A phenylalanine on one strand of the target offers a binder a broad, nonpolar ring to rest against. The target is a DUF4367 domain-containing protein from a bioreactor metagenome, possibly a single domain of it, and the binder is a 65-residue miniprotein. All structures and changes in binding described here are computed, not measured.

Target sequence: MGTSRYDIHEIPEASPGAPDETEIKLSTLDEIPNYIDVPFLYLRGENFEVVEILLTTYSYRKPGFTIEYYMEDTDIALYEQWPSDDQKHITLGFEGEYISYTLPNGNTLEGSYFKEDESFSAAVLINDMVFCIFANDVPSIDTMYEILDSLTWSN

Starting binder: MMHVHLDLLPKGEDEPIRARLYSNGKLDVYGKNVSEDNPYKYDANAFMDKFGKDIDHIIIRFKRD

Backbone model:
Amino acid sequence: MGTSRYDIHEIPEASPGAPDETEIKLSTLDEIPNYIDVPFLYLRGENFEVVEILLTTYSYRKPGFTIEYYMEDTDIALYEQWPSDDQKHITLGFEGEYISYTLPNGNTLEGSYFKEDESFSAAVLINDMVFCIFANDVPSIDTMYEILDSLTWSN
Amino acid sequence: MMHVHLDLLPKGEDEPIRARLYSNGKLDVYGKNVSEDNPYKYDANAFMDKFGKDIDHIIIRFKRD
């Protein structure tokens, strides 16, 4: 059960309709700075094929986006979002093999590798950015680290 | 679709609001009291902007589903 304060039937402002958002597909990574004026992470390398760049705009906050890649048989998604200022206390919980990776700027990405699923996911908060990386068809933790070694800041 | 699990912990509550955060930024908030027709259920930013003031702790769980 959720909390009593988040029972949707008890919220006084329960209004119909979806939140005000618009999805935009971008053609290249070079277009991202047209929407986001802060550094972001991407995968650098000719072995990463950009499959889709999906940006979500809002009337009331910074956009967020996802970059999807293929690397051979591996499917990778980078999720990047800039929440509002009121950042909460955030902790991480790991059920698979714990992984840790130091990004180029010194921040630590943490997550889990699941050998049986051949997948991993990891996250880090950097000031007001939430970054998550997800990958399927990752045959080994060595392949995971090859992917993570390619993470690059846009500036 | 790839995802992580979130536990959203409201102030003074014993039990978290549970959600999945998908790789495309969509949210799936679930639990006994979360209606399928809630428009904020599917957007993490909109959900947190609308309801987040009462949440003081978030657990990002890396687990199989």
């Amino acid at each position: 059960m959720g909390t009593s304060r988040y029972d949707i039937h008890e919220i006084p402002e329960a209004s119909p309709g979806a939140p005000d958002e618009t999805e935009i597909k971008l053609s290249t990574l070079d277009e991202i700075p047209n929407y986001i004026d802060v550094p972001f992470l991407y995968l650098r390398g000719e072995n990463f094929e950009v499959v889709e760049i999906l940006l979500t705009t809002y009337s009331y906050r910074k956009p967020g986006f996802t970059i999807e890649y293929y690397m051979e048989d591996t499917d990778i998604a980078l999720y990047e979002q800039w929440p509002s200022d009121d950042q909460k206390h955030i902790t991480l919980g790991f059920e698979g093999e714990y992984i840790s990776y130091t990004l180029p700027n010194g921040n630590t990405l943490e997550g889990s590798y699941f050998k049986e699923d051949e997948s991993f996911s990891a996250a880090v908060l950097i000031n007001d950015m939430v970054f998550c990386i997800f990958a399927n068809d990752v045959p080994s933790i060595d392949t995971m680290y090859e992917i993570l070694d390619s993470l690059t800041w846009s500036n | 679709m790839m995802h992580v699990h979130l536990d959203l912990l409201p102030k003074g509550e014993d039990e978290p609001i549970r959600a999945r955060l998908y790789s495309n930024g969509k949210l799936d908030v679930y639990g006994k009291n979360v209606s399928e027709d809630n428009p904020y259920k599917y957007d993490a930013n909109a959900f947190m902007d609308k309801f987040g003031k009462d949440i003081d702790h978030i657990i990002i769980r890396f687990k199989r589903d």

The ring belongs to target Phe134, and binder Met2, Val4 and Ser23 gather around it. Nearby, the binder's last strand pairs with the target's backbone from His89 to Glu95. Each round modifies the best design so far, called the baseline.

## Round 1: Tyr22 to Arg

Binder Tyr22, on the second strand, only grazes target Phe134. Replacing it with Arg lowers predicted affinity, so the baseline stands.

The arginine finds no lasting partner, and neighboring binder Ser23 loses its backbone hydrogen bond to target Thr66. The tyrosine may matter chiefly by holding this stretch in position.

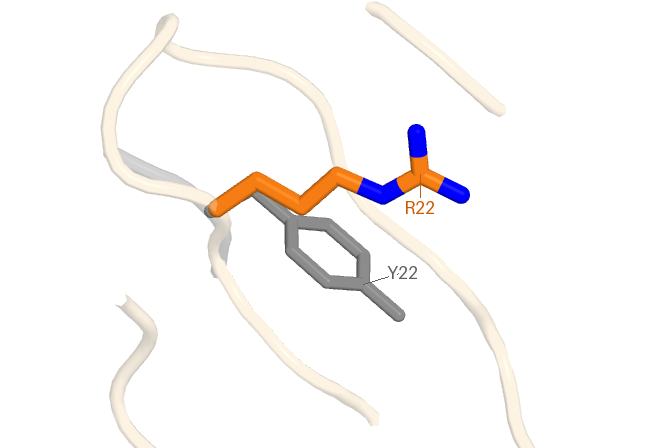
Binder Tyr22 to Arg, with the old side chain gray and the new one orange; target residues, blue in these close-ups, are too distant to appear here. Here and below, any dashes link polar atoms that lie close in one sampled model; only those that persist from model to model count as bonds in the text.

## Round 2: Met2 to Arg, Glu13 to Asp

Two loop residues of the binder change. Met2 lies against target Asp75, Phe134, Ala135 and Asn136, while Glu13 forms a salt bridge with target Arg5. Predicted binding moves downward, and the pair is discarded.

Arg2 forms a salt bridge with target Asp75 and still touches Asn136, but leaves Phe134 and Ala135. The shorter Asp13 makes no steady contact. Either loss could be responsible.

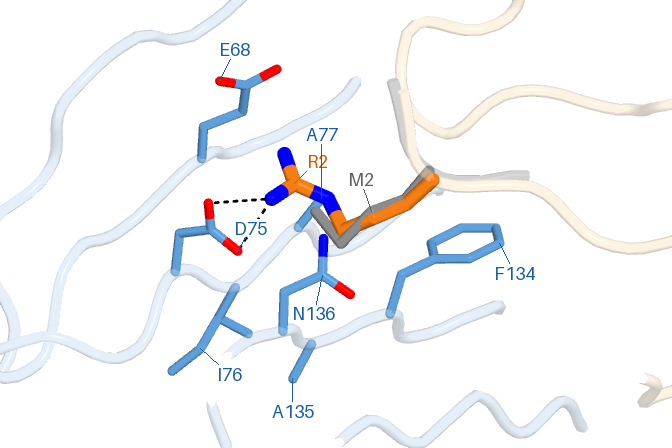
Binder Met2 to Arg, with target Asp75, Phe134, Ala135 and Asn136 among the residues drawn.

## Round 3: Val4 to Ala

Binder Val4, on the first strand, rests against target Phe134. The Ala form is predicted to perform far worse than the baseline and is dropped.

Alanine still reaches the ring, but elsewhere binder Asp43 stops leaning on target Tyr58, and binder Asp49 loses its salt bridge to target Arg61. Valine's branched side chain favors strands and fills more space, so trimming it may loosen the binder well beyond this position.

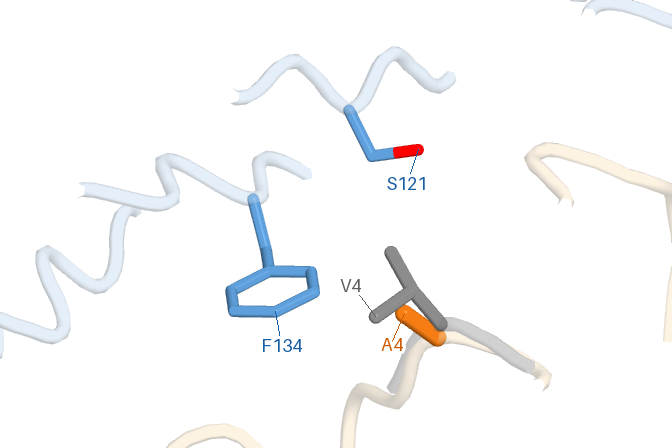
Binder Val4 to Ala, beside target Ser121 and Phe134.

## Round 4: Asp54 to Tyr

Binder Asp54, in the helix, touches target Arg5 and forms a salt bridge with it. Tyr at this position enhances predicted binding, and the variant becomes the baseline.

The tyrosine gives up the salt bridge and settles against target Tyr6. An exposed ion pair competes with water and often contributes little, so burying aromatic surface against this loop is plausibly the better bargain.

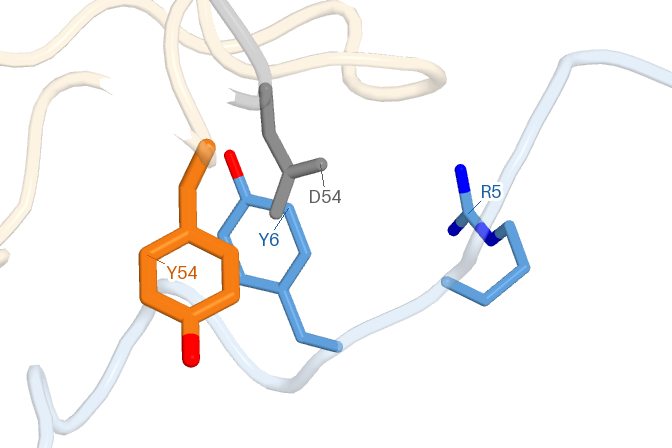
Binder Asp54 to Tyr, beside target Arg5 and Tyr6.

## Round 5: Met2 to Arg

Met2 to Arg now appears alone. In this baseline, binder Met2 spans target Asp75, Ile76, Ala77, Phe134, Ala135 and Asn136. The predicted strength of binding shrinks, and Met2 stays.

Arginine pairs with target Asp75 and touches Phe134 but abandons the rest of the patch. Binder Tyr54 also parts from target Tyr6, although binder Glu13 gains contact with target Arg5. As in round 2, a salt bridge seems a poor exchange for methionine's broad, flexible fit.

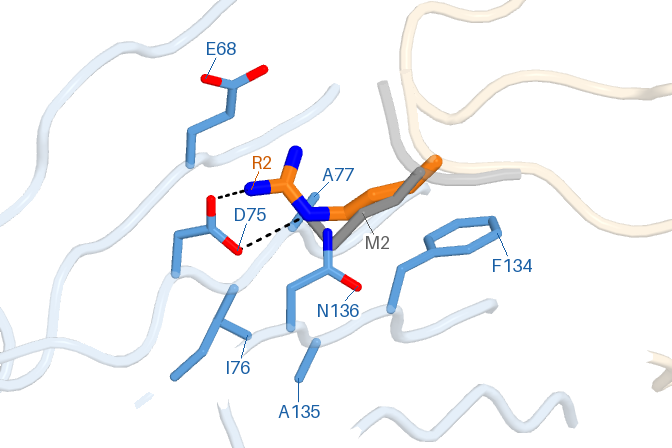
Binder Met2 to Arg, near target Asp75, Ile76, Ala77 and Phe134.

## Round 6: Phe51 to Pro

Consider Pro in place of binder Phe51, a helix residue lying against target Ile11 and Pro12. Predicted affinity is sharply lowered, and the substitution is rejected.

Proline only brushes target Ile11, and the binder shifts, gaining contacts with target Tyr79, Gln81 and Pro83 while losing others with Ile8, Pro19 and Glu21. Proline removes the aromatic ring and cannot donate a helical hydrogen bond, and both effects probably count.

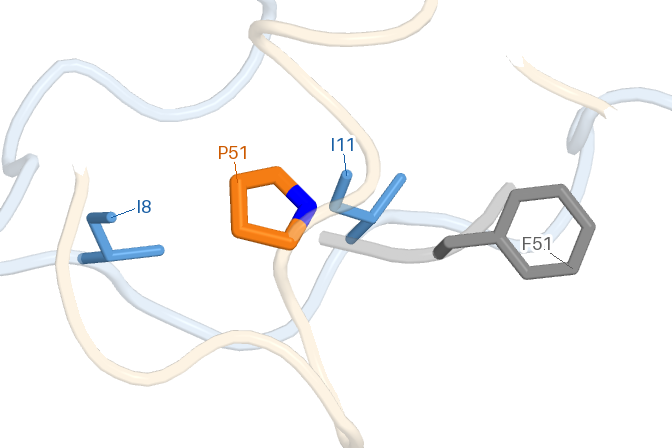
Binder Phe51 to Pro near target Ile8 and Ile11, with the old binder overlaid on the new pose.

## Round 7: Asp43 to Trp

Binder Asp43, on the fourth strand, touches and hydrogen-bonds to target Tyr58 while sitting against the like-charged target Glu21. Substituting Trp greatly lowers predicted affinity, leaving the baseline unchanged.

The variant cannot be placed reliably on the target, so its contacts are unknown. Removing a repulsive charge might seem helpful, but tryptophan may be too bulky here, and it cannot accept a hydrogen bond as aspartate does.

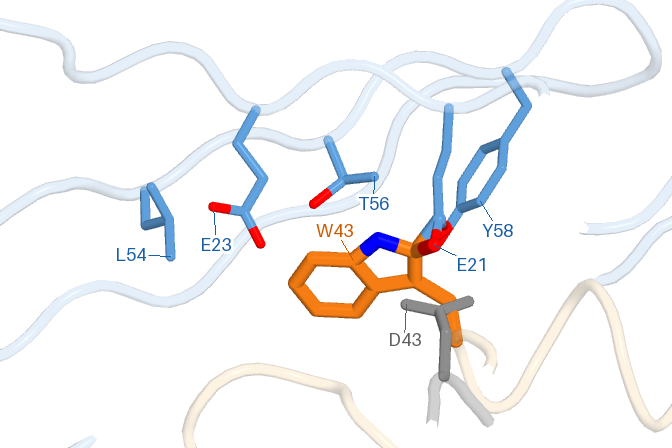
Binder Asp43 to Trp, with target Glu21, Glu23, Leu54, Thr56 and Tyr58.

## Round 8: Ser23 to Leu, Asp43 to Glu

Binder Ser23, in a loop, touches target Phe134 and makes a backbone hydrogen bond to Thr66. It becomes Leu, while binder Asp43, the partner of target Tyr58, becomes Glu. Predicted binding moves steeply downward, and neither is kept.

Leu23 retains the serine's contacts and adds target Tyr79. Glu43 remains beside target Glu21 but loses Tyr58. Keeping the repulsion without the hydrogen bond is a plausible cost, though the leucine may share the blame.

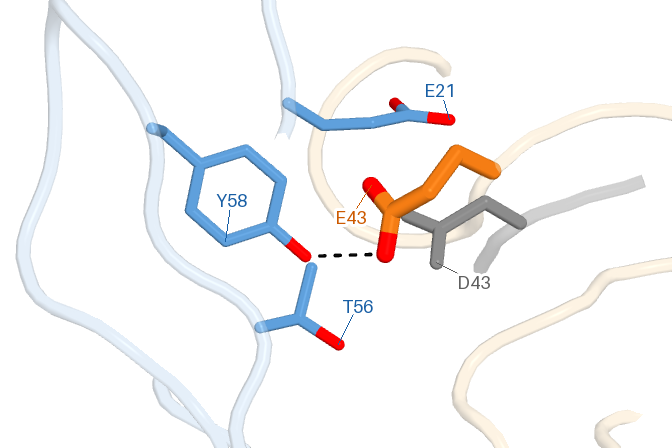
Binder Asp43 to Glu, with target Glu21, Thr56 and Tyr58.

## Round 9: Ser23 to Thr, Tyr54 to Met

Binder Ser23, beside target Thr66 and Phe134, becomes Thr, and binder Tyr54, against target Tyr6, becomes Met. This form is predicted to perform much worse than the baseline and is set aside.

No trustworthy arrangement of the complex emerges. Threonine's extra methyl group could crowd the loop, and methionine gives up the aromatic pairing, but the two effects cannot be separated.

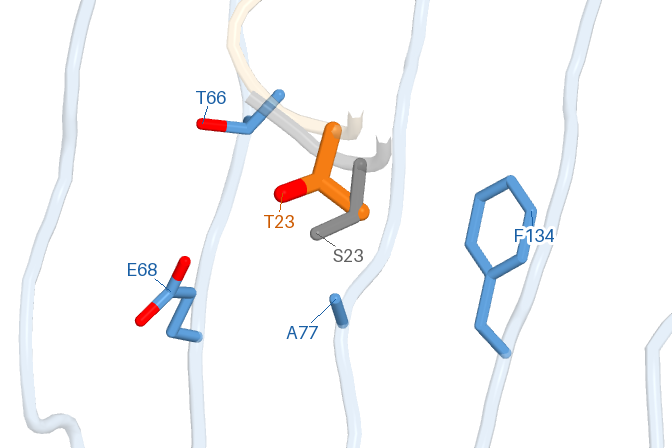
Binder Ser23 to Thr, with target Thr66, Glu68, Ala77 and Phe134.

## Round 10: Gly31 to Ala

Binder Gly31 sits in a loop with no steady hold on the target. Ala here enhances predicted binding and joins the baseline.

The alanine only skims target His9 and Ile11, but binder Ile17 and Lys32 now meet His9, Lys32 with a backbone-to-backbone hydrogen bond. Contacts from binder Tyr40 to target Pro19 and binder Ile58 to target Lys88 lapse. Alanine is less flexible than glycine and may steady the loop in a shape that suits the target's N-terminal segment.

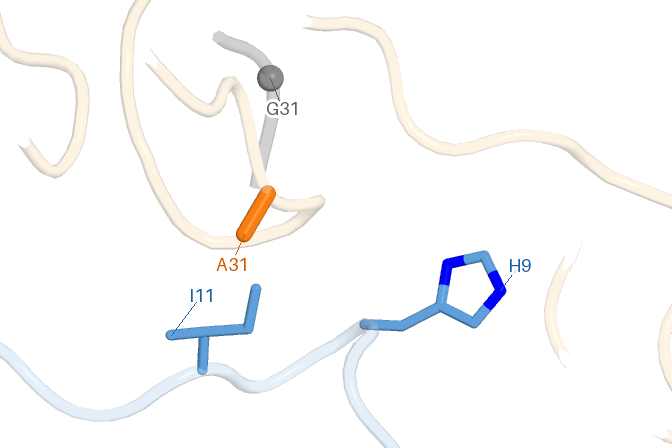
Binder Gly31 to Ala near target His9 and Ile11, with the old binder overlaid on the new pose.

## Round 11: Ile55 to Thr

Binder Ile55, in the loop after the helix, nestles against target Ile8. For the Thr variant, the predicted strength of binding shrinks, so isoleucine remains.

Threonine makes no lasting contact. Binder Pro10 also leaves target Ile8, and binder Lys32 releases target His9, although binder Asn45 gains contact with target Gln81. A smaller, polar side chain probably weakens the nonpolar cluster that holds the target's N-terminal segment.

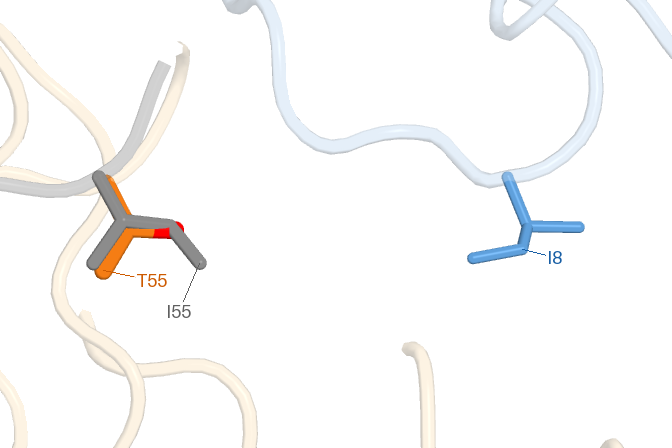
Binder Ile55 to Thr, beside target Ile8.

## Round 12: Ile58 to Asn, Lys63 to Val

Binder Ile58, on the last strand, shares backbone hydrogen bonds with target His89 and Thr91, while binder Lys63 touches target Glu95. With Asn and Val in their places, predicted affinity is greatly lowered, and the baseline holds.

Val63 still touches target Glu95. Asn58 keeps the bond to target Thr91 but loses His89, and binder His57 lets go of Thr91, despite new contacts elsewhere. Asparagine favors strands less than isoleucine and may fray the pairing, though the lost lysine charge could also matter.

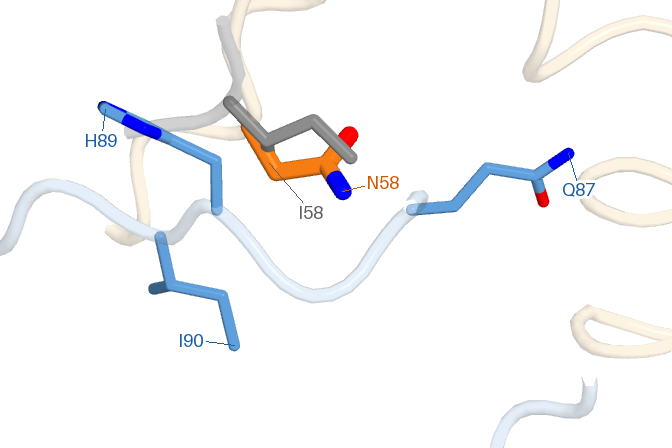
Binder Ile58 to Asn, with target Gln87, His89 and Ile90.

## Round 13: Asp56 to Glu

Binder Asp56, at the start of the last strand, lightly touches target Lys88 and His89. Changing it to Glu keeps predicted affinity about level with the baseline, and the substitution is not adopted.

Glutamate just reaches target His89. The charge is unchanged and neither side chain engages much, which likely explains the indifference.

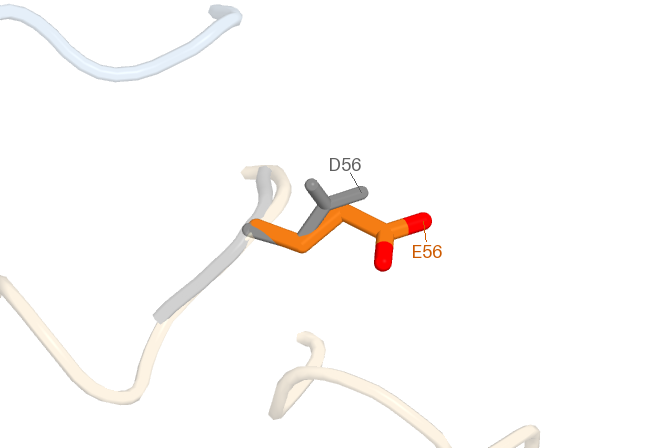
Binder Asp56 to Glu, with no target residue near enough to be drawn.

## Round 14: Arg20 to Lys, Asn45 to Lys

Binder Arg20, on the second strand, has no steady target partner. Binder Asn45, in the helix, hydrogen-bonds to target Tyr58 and Gln81 and touches Arg61. When both become Lys, predicted binding moves upward, and the pair enters the baseline.

Lys20 also stays clear of the target. Lys45 lies along target Tyr58, Arg61 and Gln81 and hydrogen-bonds to the backbone of Lys62 and Trp82. Binder Asp49 and Asp56 gain hydrogen bonds to target Ser84 and His89, respectively. Lysine's reach toward backbone carbonyls is an attractive explanation, but neither substitution is tested alone.

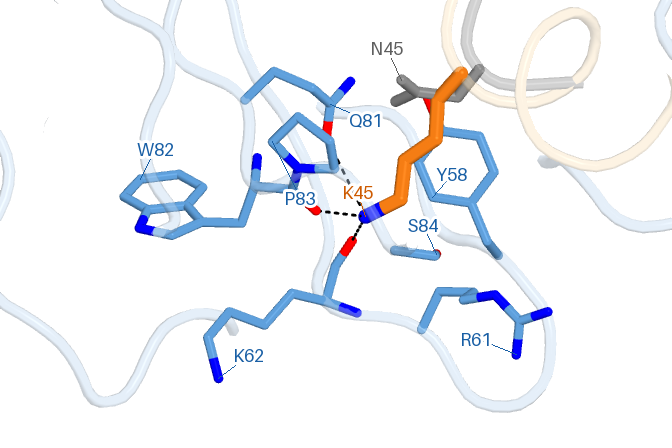
Binder Asn45 to Lys, with target Tyr58, Arg61, Lys62, Gln81 and Trp82 among the residues drawn.

## Round 15: Glu15 to Tyr, Phe62 to His

Binder Glu15, a loop residue grazing target His9, becomes Tyr. Binder Phe62, which fills a pocket of target Leu92, Phe94, Gly111, Ser121, Ala122 and Ala123 from the last strand, becomes His. This form is predicted to perform far worse than the baseline and is discarded.

Tyr15 finds no steady partner. His62 leaves the pocket to hydrogen-bond with target Asp117, the backbone pairing with Gly93 disappears, and the binder shifts. The more polar ring probably suits the pocket poorly, although Tyr15 may contribute.

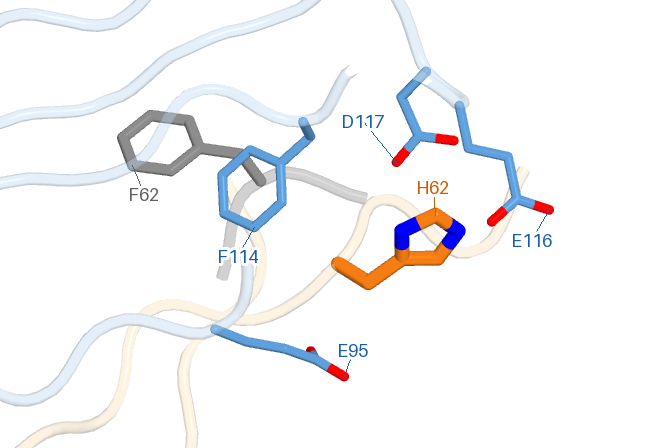
Binder Phe62 to His near target Glu95, Phe114, Glu116 and Asp117, with the old binder overlaid on the new pose.

## Round 16: Glu13 to Met, Phe47 to Met

Binder Glu13 now hydrogen-bonds to target His9, and binder Phe47, in the helix, leans on target Ile11. Putting Met at both positions strongly diminishes predicted binding, so neither is retained.

Met13 touches target Tyr6, and Met47 touches Ile8 and Ile11. However, the binder moves, and its Pro10 and Ile17 lose their hold on target Ile8, Ile17 on His9 as well. Losing either the hydrogen bond or the rigid ring could unsettle this region.

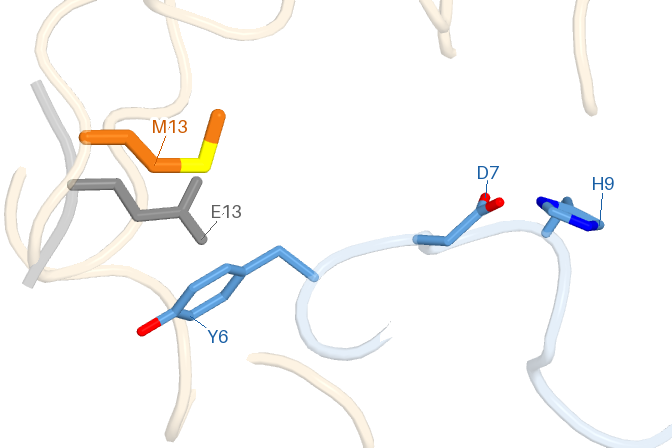
Binder Glu13 to Met, with target Tyr6, Asp7 and His9.

## Round 17: Phe62 to Lys

Binder Phe62, seated in the pocket by target Leu92 and Phe94, now changes alone. For the Lys variant, the predicted strength of binding shrinks, and phenylalanine stays.

Lysine keeps a backbone hydrogen bond to target Glu95 and touches Phe114, but vacates the pocket and loses the pairing with Gly93 as the binder shifts. Histidine behaved similarly, suggesting that the pocket prefers a nonpolar occupant despite the acidic residues nearby.

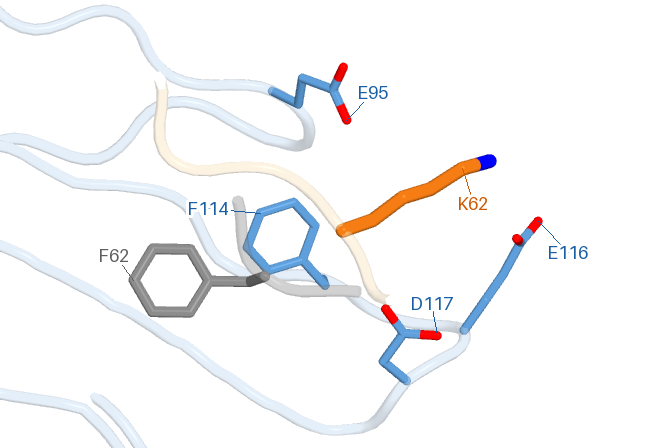
Binder Phe62 to Lys near target Glu95, Phe114, Glu116 and Asp117, with the old binder overlaid on the new pose.

## Round 18: Met2 to Ile, Phe51 to Trp

Consider Ile for binder Met2, which covers target Asp75, Phe134, Ala135 and Asn136, together with Trp for binder Phe51, which touches target Ile11. Predicted affinity is markedly lowered, and the pair is rejected.

The complex is too uncertain for its contacts to be read. Both positions remain hydrophobic, so shape may be the problem, whether through isoleucine's branching or tryptophan's bulk.

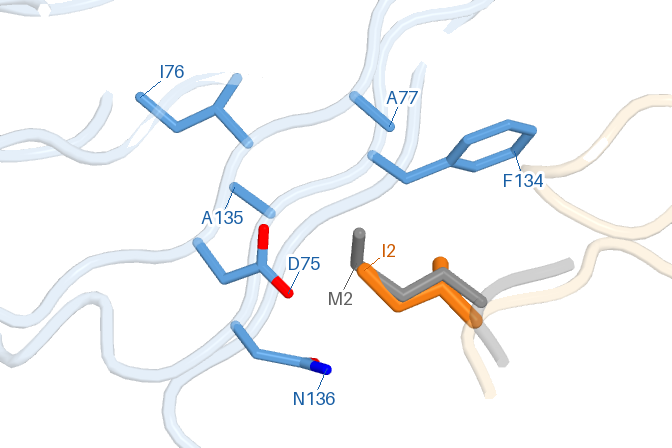
Binder Met2 to Ile, near target Asp75, Phe134, Ala135 and Asn136.

## The resulting design

The best design is the baseline from round 14, carrying Asp54 to Tyr, Gly31 to Ala, Arg20 to Lys and Asn45 to Lys. It is predicted to bind far better than the starting binder, and its interface is modelled with confidence.

Final binder: MMHVHLDLLPKGEDEPIRAKLYSNGKLDVYAKNVSEDNPYKYDAKAFMDKFGKYIDHIIIRFKRD

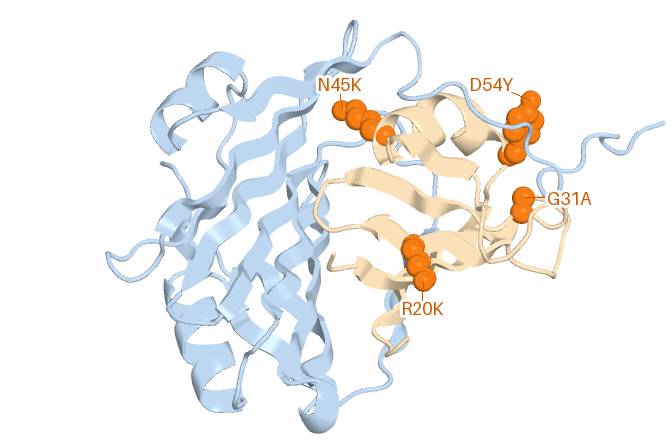
The whole final complex, with the target pale blue, the binder pale orange and side chains that differ from the start as orange spheres.

## What the target wants

The predictions favor a binder strand paired with target His89 to Glu95, with Ile58 and Ile60 along it and Phe62 in the pocket by target Leu92 and Phe94. Around target Phe134, they favor flexible Met2 and branched Val4, with Tyr22 as likely support. Small Ser23 is the safer choice, though its replacements appear only in pairs.

Along the target's segment from Tyr6 to Ile11, the preferred binder residues are aromatic Phe51 and Tyr54, aliphatic Ile55 and a loop with Ala31. Near target Tyr58, the predictions favor the short, hydrogen-bonding Asp43 and, as part of a paired change, the long Lys45. Position 56 accepts either acid.

They disfavor positive charge at binder positions 2, 22 and 62, smaller side chains at 4 and 55, a bulky ring at 43 and proline at 51. On this target, close nonpolar fit and backbone hydrogen bonds generally appear more valuable than the salt bridges tried in their place.